The target is ribosomal RNA large subunit methyltransferase H from a Saprospiraceae bacterium.

Target sequence: MAFALWAIGKQKFEYLDQGIEAFSQRIRHYYRFDYQVFQQIKYRSKNLPDQIKSDEWQVIESNLKPQDLLILLDERGKEFTSVGFAEWIEKSLSTHPGKRMVFVIGGAFGFAPEAYARADQRLSLSRMTYSHLLARLIFIEQLYRACTIIRGESYHNE

Starting binder sequence: SALEYLFDYLLNEADQLLRMAREYGWDVDKTAEQFVAAARDFVGDDDDDDDDDDDEDDEEDRELMRRFFERLRRRIEEFKASQ

This is the structural model for those sequences.
């Protein structure tokens, strides 16, 4: 069973990246976990938002396997409590054995229509009113917490 | 415009990142510095990028970028001046 978190915007943030790596290693004690960040194009006024979104989707799509479960992190997506999220993850793993769950954080302009058409679910982190950069860390901590809940383990600031 | 939307997006990202840095005890100055560098990569603020297609869109972009980076610096200074 495997998870992935993919994001758009390959920039260096020393402290954020350290936090993400720490939670990535903790998740990997339970499940295979793939964290990737894809390069964004430089934005100029002559660039069209719809083309930017389409180009970003093509990168995402080229990395997906047909059997992947695609979950878009989107403000209008389904909200969960930490326990509810863990239950949904556990049910998804049970229902779809051998499939990878791929969570995606979009770029500045959001997702192309093709991404929504392909997606199996949309997820909202209820505190996500804001920052795609912070969403990476917030989500990965919540995924780790879900792992500990599924296994019946205490989360002790590991 | 798309660029103006992107600037509002980046200003919001900066606000949230700096608040997180303060909350987690990260070096706020270094985090702000890294964000300014990241913003320059996003909008293609290249000092000597000679594009043979030098039209009024390029001049408008440069002025919009200049205003954006002034707003960004002011936001960072205001954040640092707050507790």
């Amino acid at each position: 069973m495997a998870f992935a978190l993919w994001a758009i915007g390959k920039q260096k943030f020393e402290y954020l990246d350290q936090g993400i790596e720490a939670f990535s290693q903790r998740i990997r004690h339970y499940y295979r976990f793939d964290y990737q960040v894809f390069q964004q194009i430089k934005y100029r006024s002559k660039n069209l938002p719809d083309q930017i979104k389409s180009d970003e989707w093509q990168v995402i799509e080229s990395n997906l396997k047909p059997q992947d479960l695609l979950i878009l992190l989107d403000e209008r997506g389904k909200e969960f409590t930490s326990v509810g999220f863990a239950e949904w993850i556990e049910k998804s793993l049970s229902t779809h054995p051998g499939k990878r769950m791929v969570f995606v954080i979009g770029g500045a302009f959001g997702f192309a229509p093709e991404a929504y058409a392909r997606a199996d679910q949309r997820l909202s982190l209820s505190r996500m009113t804001y920052s795609h950069l912070l969403a990476r860390l917030i989500f990965i901590e919540q995924l780790y917490r879900a792992c500990t809940i599924i296994r019946g383990e205490s989360y002790h600031n590991e | 415009s798309a660029l103006e939307y992107l600037f509002d997006y980046l200003l919001n990202e900066a606000d949230q990142l700096l608040r997180m840095a303060r909350e987690y005890g990260w070096d706020v100055d270094k985090t702000a510095e890294q964000f300014v560098a990241a913003a320059r990569d996003f909008v293609g603020d290249d000092d000597d990028d000679d594009d043979d297609d030098d039209d009024e869109d390029d001049e408008e972009d440069r002025e919009l970028m200049r205003r954006f980076f002034e707003r960004l610096r002011r936001r960072i200074e205001e954040f640092k001046a707050s507790q």

All structures and binding outcomes described here were computed, not measured.

## Design 1: M20F

M20, in the binder's first helix, rested against target L134. With phenylalanine there, the design came out ahead in the prediction and became the template, the sequence on which further mutations were made. F20 reached both L134 and L137 on the target, and binder L17 also met L134. The broad, rigid ring probably covered this hydrophobic patch better than a flexible methionine.

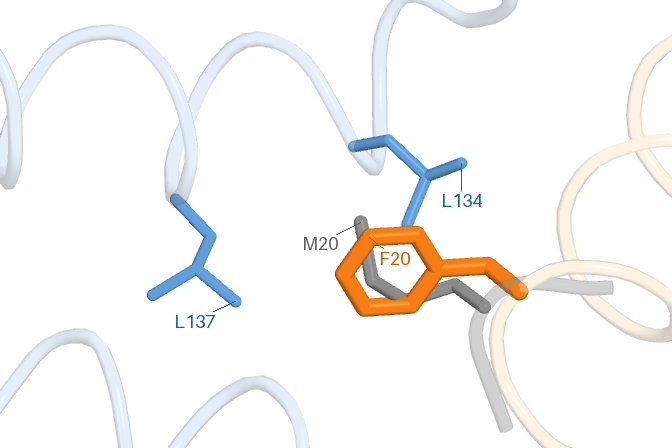
M20F beside target L134 and L137, with the old side chain in gray, the new one in orange and target residues in blue. Each close-up shows one of several predicted models, with close polar atoms joined by dashes; some don't hold up in repeat predictions, and the text doesn't count them.

## Design 2: F42N

F42, in helix 2, lay against target Q11 and Q40 and made a backbone hydrogen bond with Y43. The ranking hardly moved, and the template stayed. Asparagine kept that bond and added one to Q40 but left Q11, while binder E13 lost some contact with target H132 and L133. These polar surroundings apparently did not require a ring.

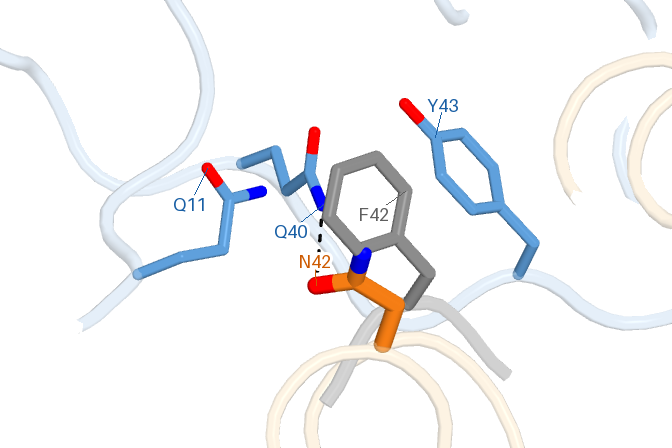
F42N with target Q11, Q40 and Y43.

## Design 3: D57L

D57, in helix 3, only grazed target S45. The model rated the mutant about as likely to bind, so it was not kept. Leucine leaned on target R44, and the backbone of binder V43 bonded to that arginine. However, binder D58 lost its salt bridge to R44, so gains and losses may have cancelled.

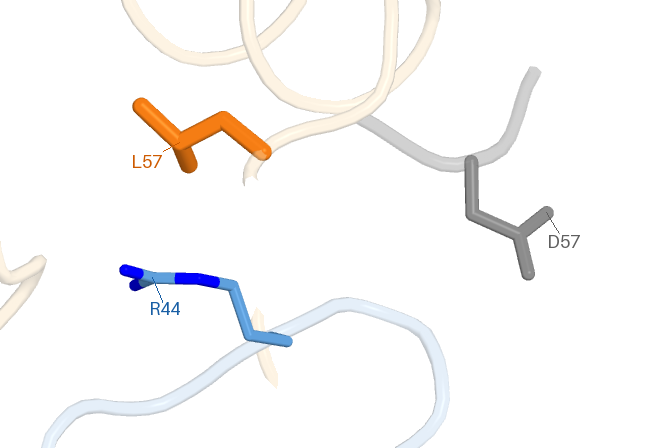
D57L near target R44, with the old binder laid onto the new pose.

## Design 4: D41N

In the template, helix 2 residue D41 only brushed target K10, Q40, I41 and K42. Removing its charge left the prediction essentially unchanged, and the aspartate was retained. Asparagine was just as loosely engaged, suggesting that the charge had contributed little despite the nearby lysines.

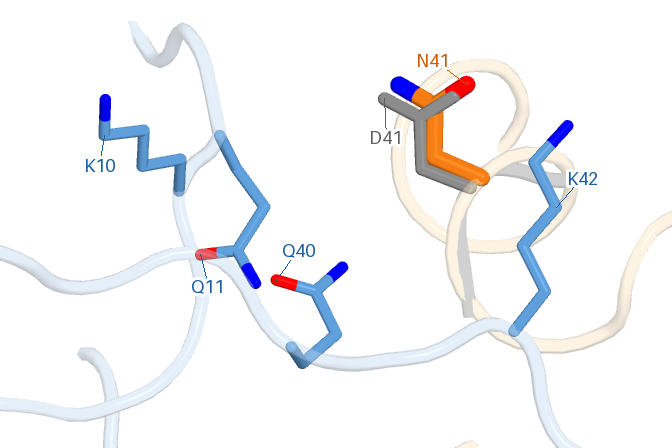
D41N with target K10, Q11, Q40 and K42.

## Design 5: F20L

The template's F20 spanned target L134 and L137. The leucine version ranked lower and was dropped. L20 touched only L134, and binder W26 lost L137 as well. Hydrophobicity alone seemed insufficient here, with the smaller side chain covering less of the patch.

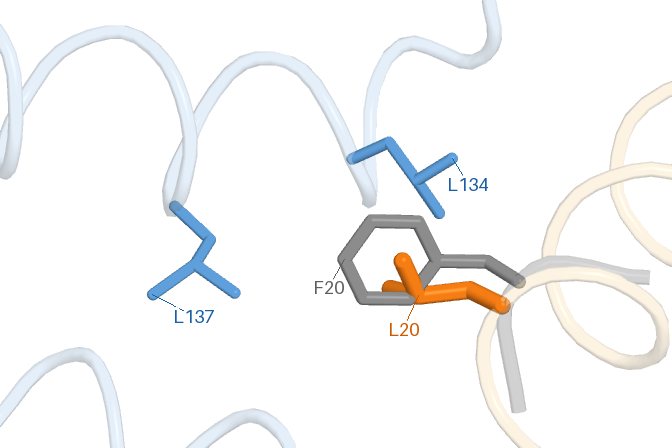
F20L beside target L134 and L137.

## Design 6: A2T, D27I, Q34W, D45E

Binder A2, in helix 1, touched target P49, and loop residue D27 lay on Y15. Q34, in helix 2, contacted target F13 and E14, bonding to the E14 backbone, while loop residue D45 had no steady partner. This design fell far behind in the prediction and was discarded.

T2 moved to target N47 and F109, I27 stayed on Y15, and E45 remained free. W34 left E14 for target Q11, K12, F13 and L133. Meanwhile, binder L17 lost target F13, F20 lost L137, and E13 lost its bond to the L133 backbone. The bulky tryptophan may have disturbed the packing around F13, though no mutation was tested alone.

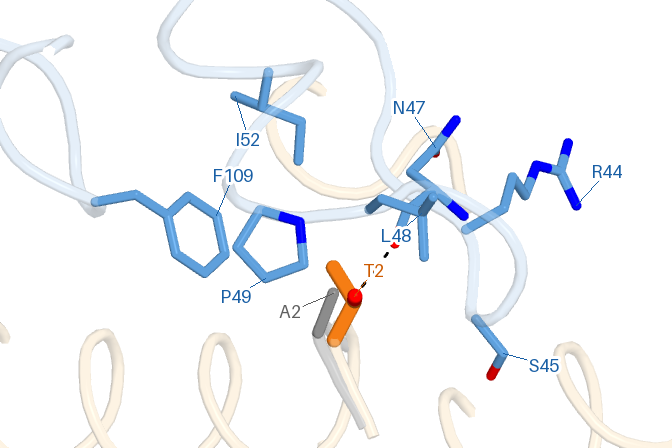
A2T with target R44, S45, N47, L48, P49, I52 and F109.

## Design 7: L6Y, T31V, A38S, E56D

L6, in helix 1, sat against target Y43. In helix 2, T31 skimmed target F13 and Y15, and A38 touched Q11 and F13. E56, in helix 3, had no lasting contact. Together the mutations made the binder more likely to bind, by the model, and this became the new template.

Y6 kept target Y43, reached A108 and F109, and hydrogen bonded to Q40. V31 settled on target Y15, which also gained contacts from binder D27 and K30. S38 kept only F13, and D56 stayed unengaged. Binder F35 lost target L133, and F42 lost its backbone bond to Y43. Tyrosine plausibly suited a site offering both aromatic neighbors and an amide, and valine suited the Y15 ring, but the credit belongs to the set.

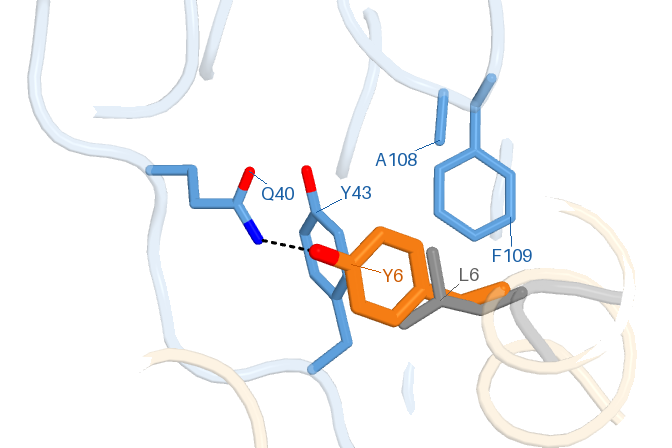
L6Y among target Q40, Y43, A108 and F109.

## Design 8: Q34E

Binder Q34 lay on target F13 and E14 and hydrogen bonded to both the backbone and side chain of E14. Glutamate ranked about level and was not adopted. It kept F13 and the backbone bond, but placed a negative charge near E14. Binder K30, which pressed closer to E14, may have eased the repulsion.

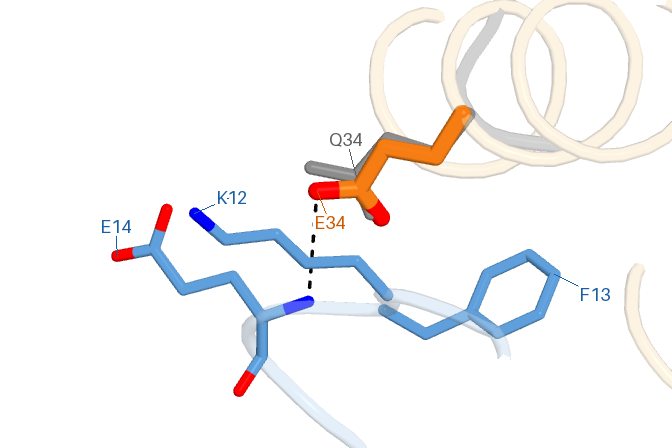
Q34E with target K12, F13 and E14.

## Design 9: Y9V, L17W, F20H, D61S

Along helix 1, Y9 contacted target A108 and hydrogen bonded to H132, L17 touched F13 and L134, and F20 now touched just L134. D61, in helix 3, formed a salt bridge with target R44 and bonded to S45. The combination ranked far lower, leaving the template in place.

V9 no longer reached H132, W17 added target L16, and H20 put a polar ring against L134. S61 kept the bonds to S45 but could not form the salt bridge. Binder E13 gained a bond to the H132 side chain while losing those to S131 and the L133 backbone. Disruption along target residues 131 to 134 is a likely cause, though it cannot be assigned to one mutation.

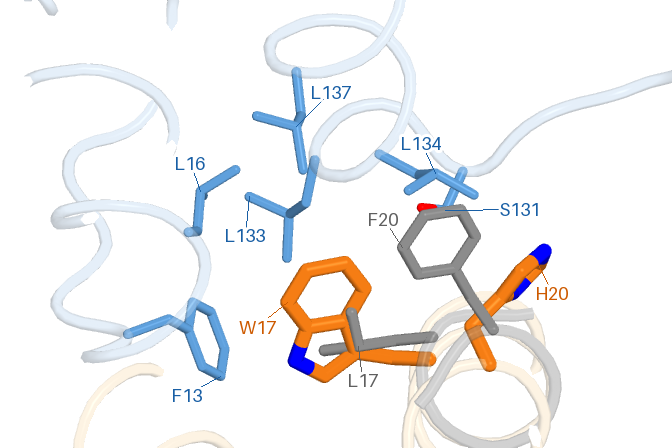
L17W and F20H with target F13, L16, S131, L133, L134 and L137.

## Design 10: D57L

On the newer template, binder D57 lay at the fringe of target R44 and K46. Leucine again made no real difference to the prediction and was left out. The earlier trade recurred: L57 and the binder's V43 backbone engaged R44, while D58 gave up its salt bridge.

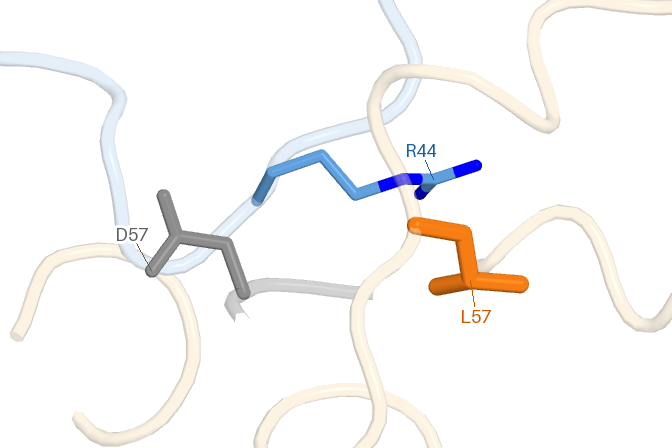
D57L beside target R44, with the old binder superposed on the new pose.

## Design 11: A2V, F20M, Q34E, F42L

Binder A2 touched target N47, P49 and F109, F20 touched L134, Q34 held F13 and E14, and F42 rested on K10, Q11 and Q40. The design came out roughly even with the template, which was retained.

V2 added target L48 and I52, E34 again sat near the like charge of E14, and L42 lost K10. M20 kept L134, although binder W26 lost L137. Either other changes offset the return to methionine, or the ring mattered less in this template.

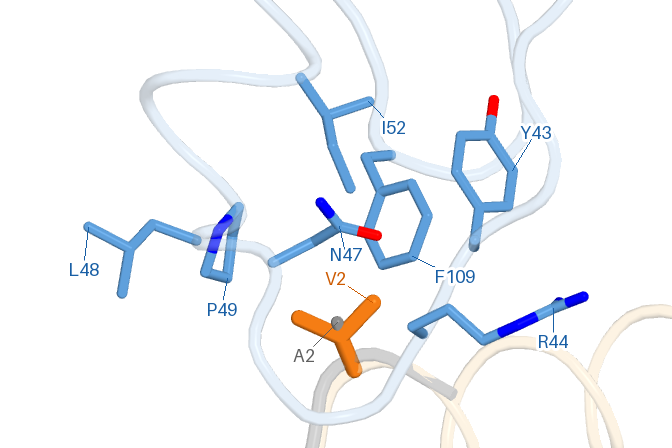
A2V with target Y43, R44, N47, L48, P49, I52 and F109.

## Design 12: F20I, D27Q, F35V, F42N

Binder F20 contacted target L134, D27 held Y15, F35 lay on F13, and F42 touched K10, Q11 and Q40. By the model, binding was about as likely as before, and none of these mutations was carried forward.

I20, Q27 and V35 kept the same partners, N42 made only glancing contacts, and binder W26 again lost target L137. The contacts do not explain why I20 was tolerated here when L20 had ranked lower earlier.

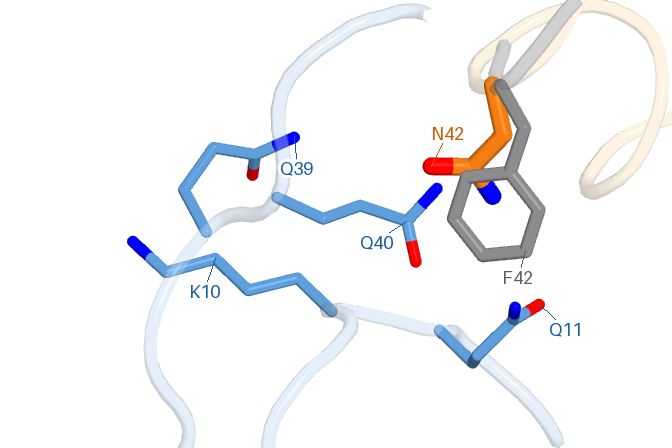
F42N with target K10, Q11, Q39 and Q40.

## Design 13: A2V, Q16Y, D46T, L64S

Binder A2 sat by target N47, P49 and F109, and helix 1 residue Q16 lay on Y130 and S131, bonding to the S131 backbone. Loop residue D46 formed a salt bridge with target K42, and L64, in helix 3, grazed S45. The ranking held steady, as did the template.

V2 added target L48, Y16 kept its packing without the hydrogen bond, and neither T46 nor S64 had a steady partner. The lost polar contacts were probably minor, unless gains elsewhere masked them.

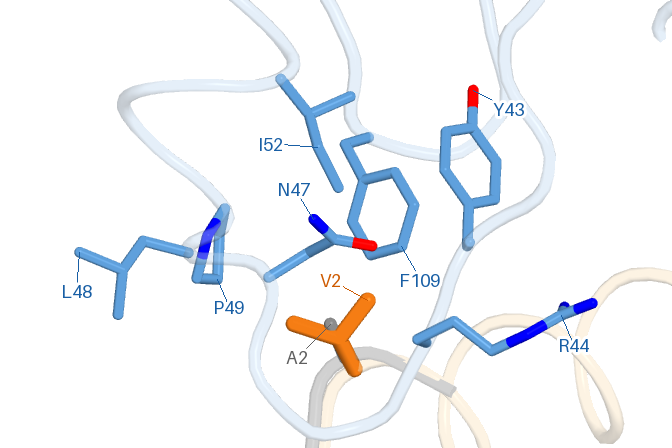
A2V amid target Y43, R44, N47, L48, P49, I52 and F109.

## Design 14: A2V

Binder A2, against target N47, P49 and F109, was now changed alone. The prediction was much the same, so alanine stayed. Valine additionally reached L48 and I52, suggesting there was room here but little reward for filling it.

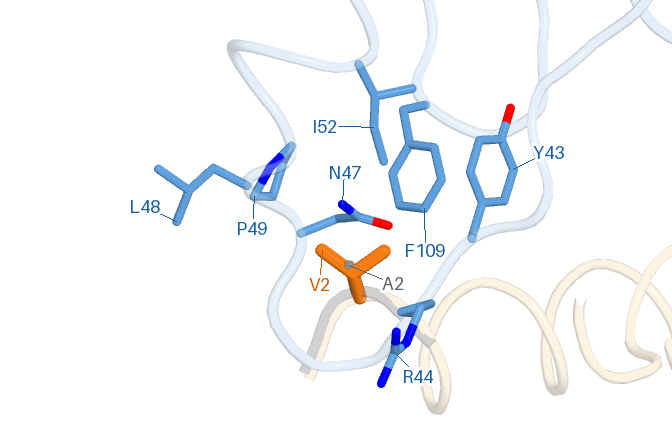
A2V as a single mutation, with target Y43, R44, N47, L48, P49, I52 and F109.

## Design 15: F42L

Binder F42 lay across target K10, Q11 and Q40. Leucine ranked neither higher nor lower to any real degree and was not kept. It lost only K10, consistent with the ring adding little on this polar surface.

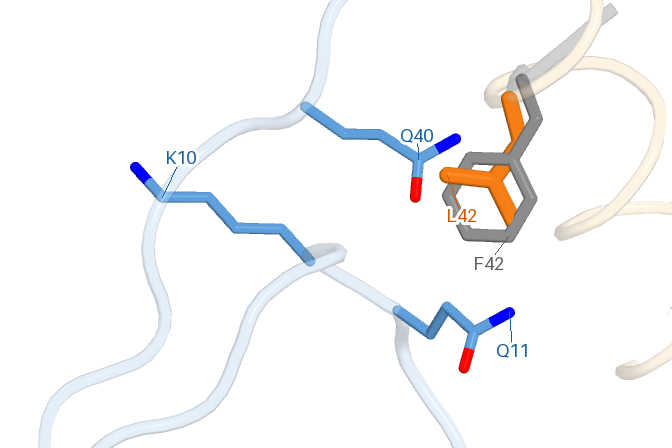
F42L with target K10, Q11 and Q40.

## Design 16: S1Q, L3Y, L17R, Q34Y

At the binder's N-terminus, S1 touched target S45, and L3 lay along Y43, R44 and S45. Binder L17 contacted target F13 and L134, and Q34 held F13 and E14. This design was far less likely to bind, by the model, and was set aside.

The model could not place it reliably on the target, so no new contacts could be read. Arginine between hydrophobic residues and another large ring at position 34 are plausible causes, but neither was isolated.

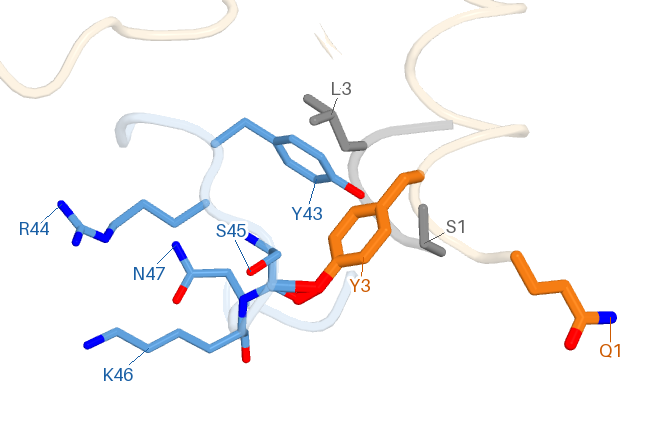
L3Y and S1Q with target Y43, R44, S45, K46 and N47.

## What the predictions favor

The best was design 7, which carried L6Y, M20F, T31V, A38S and E56D. It ranked above the starting binder and had a confidently predicted interface.

Final binder sequence: SALEYYFDYLLNEADQLLRFAREYGWDVDKVAEQFVASARDFVGDDDDDDDDDDDDDDEEDRELMRRFFERLRRRIEEFKASQ

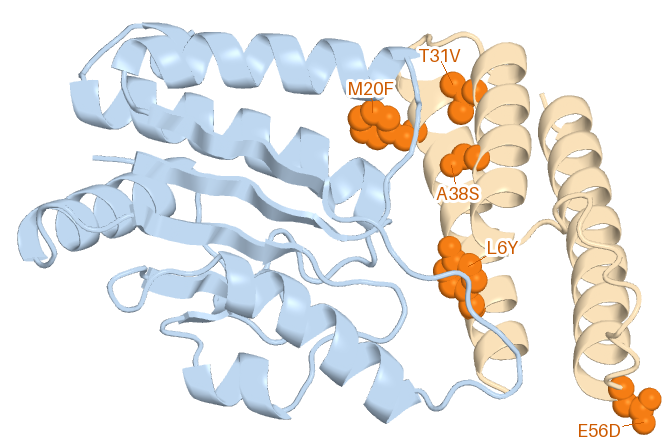
The final complex, with the target in pale blue, the binder in pale orange and side chains that differ from the start as orange spheres.

The predictions favor hydrophobic cover over target F13, Y15, L16, L134 and L137, supplied by binder L17, F20, W26, V31 and F35. Phenylalanine outranked methionine and leucine at position 20 in single mutations, although aliphatic residues were tolerated there in later combinations. Further along helix 1, the best design used tyrosines that both packed and hydrogen bonded: Y6 at target Q40, Y43 and F109, and Y9 at A108 and H132. Binder E13, never mutated, bonded to target S131 and the backbone of H132 and L133, and its L133 bond was lost in designs 6 and 9, as well as in the neutral design 2.

Binder positions 2, 41, 42 and 57 accepted the single substitutions tried without predicted benefit, and the salt bridges from D46 and D58 could be lost with little net change. The changes to be wary of are a large aromatic at 34, a bulky or charged residue at 17, a polar ring at 20 and a shortened side chain at 9. Each appeared only in designs that ranked far lower, though always alongside other mutations.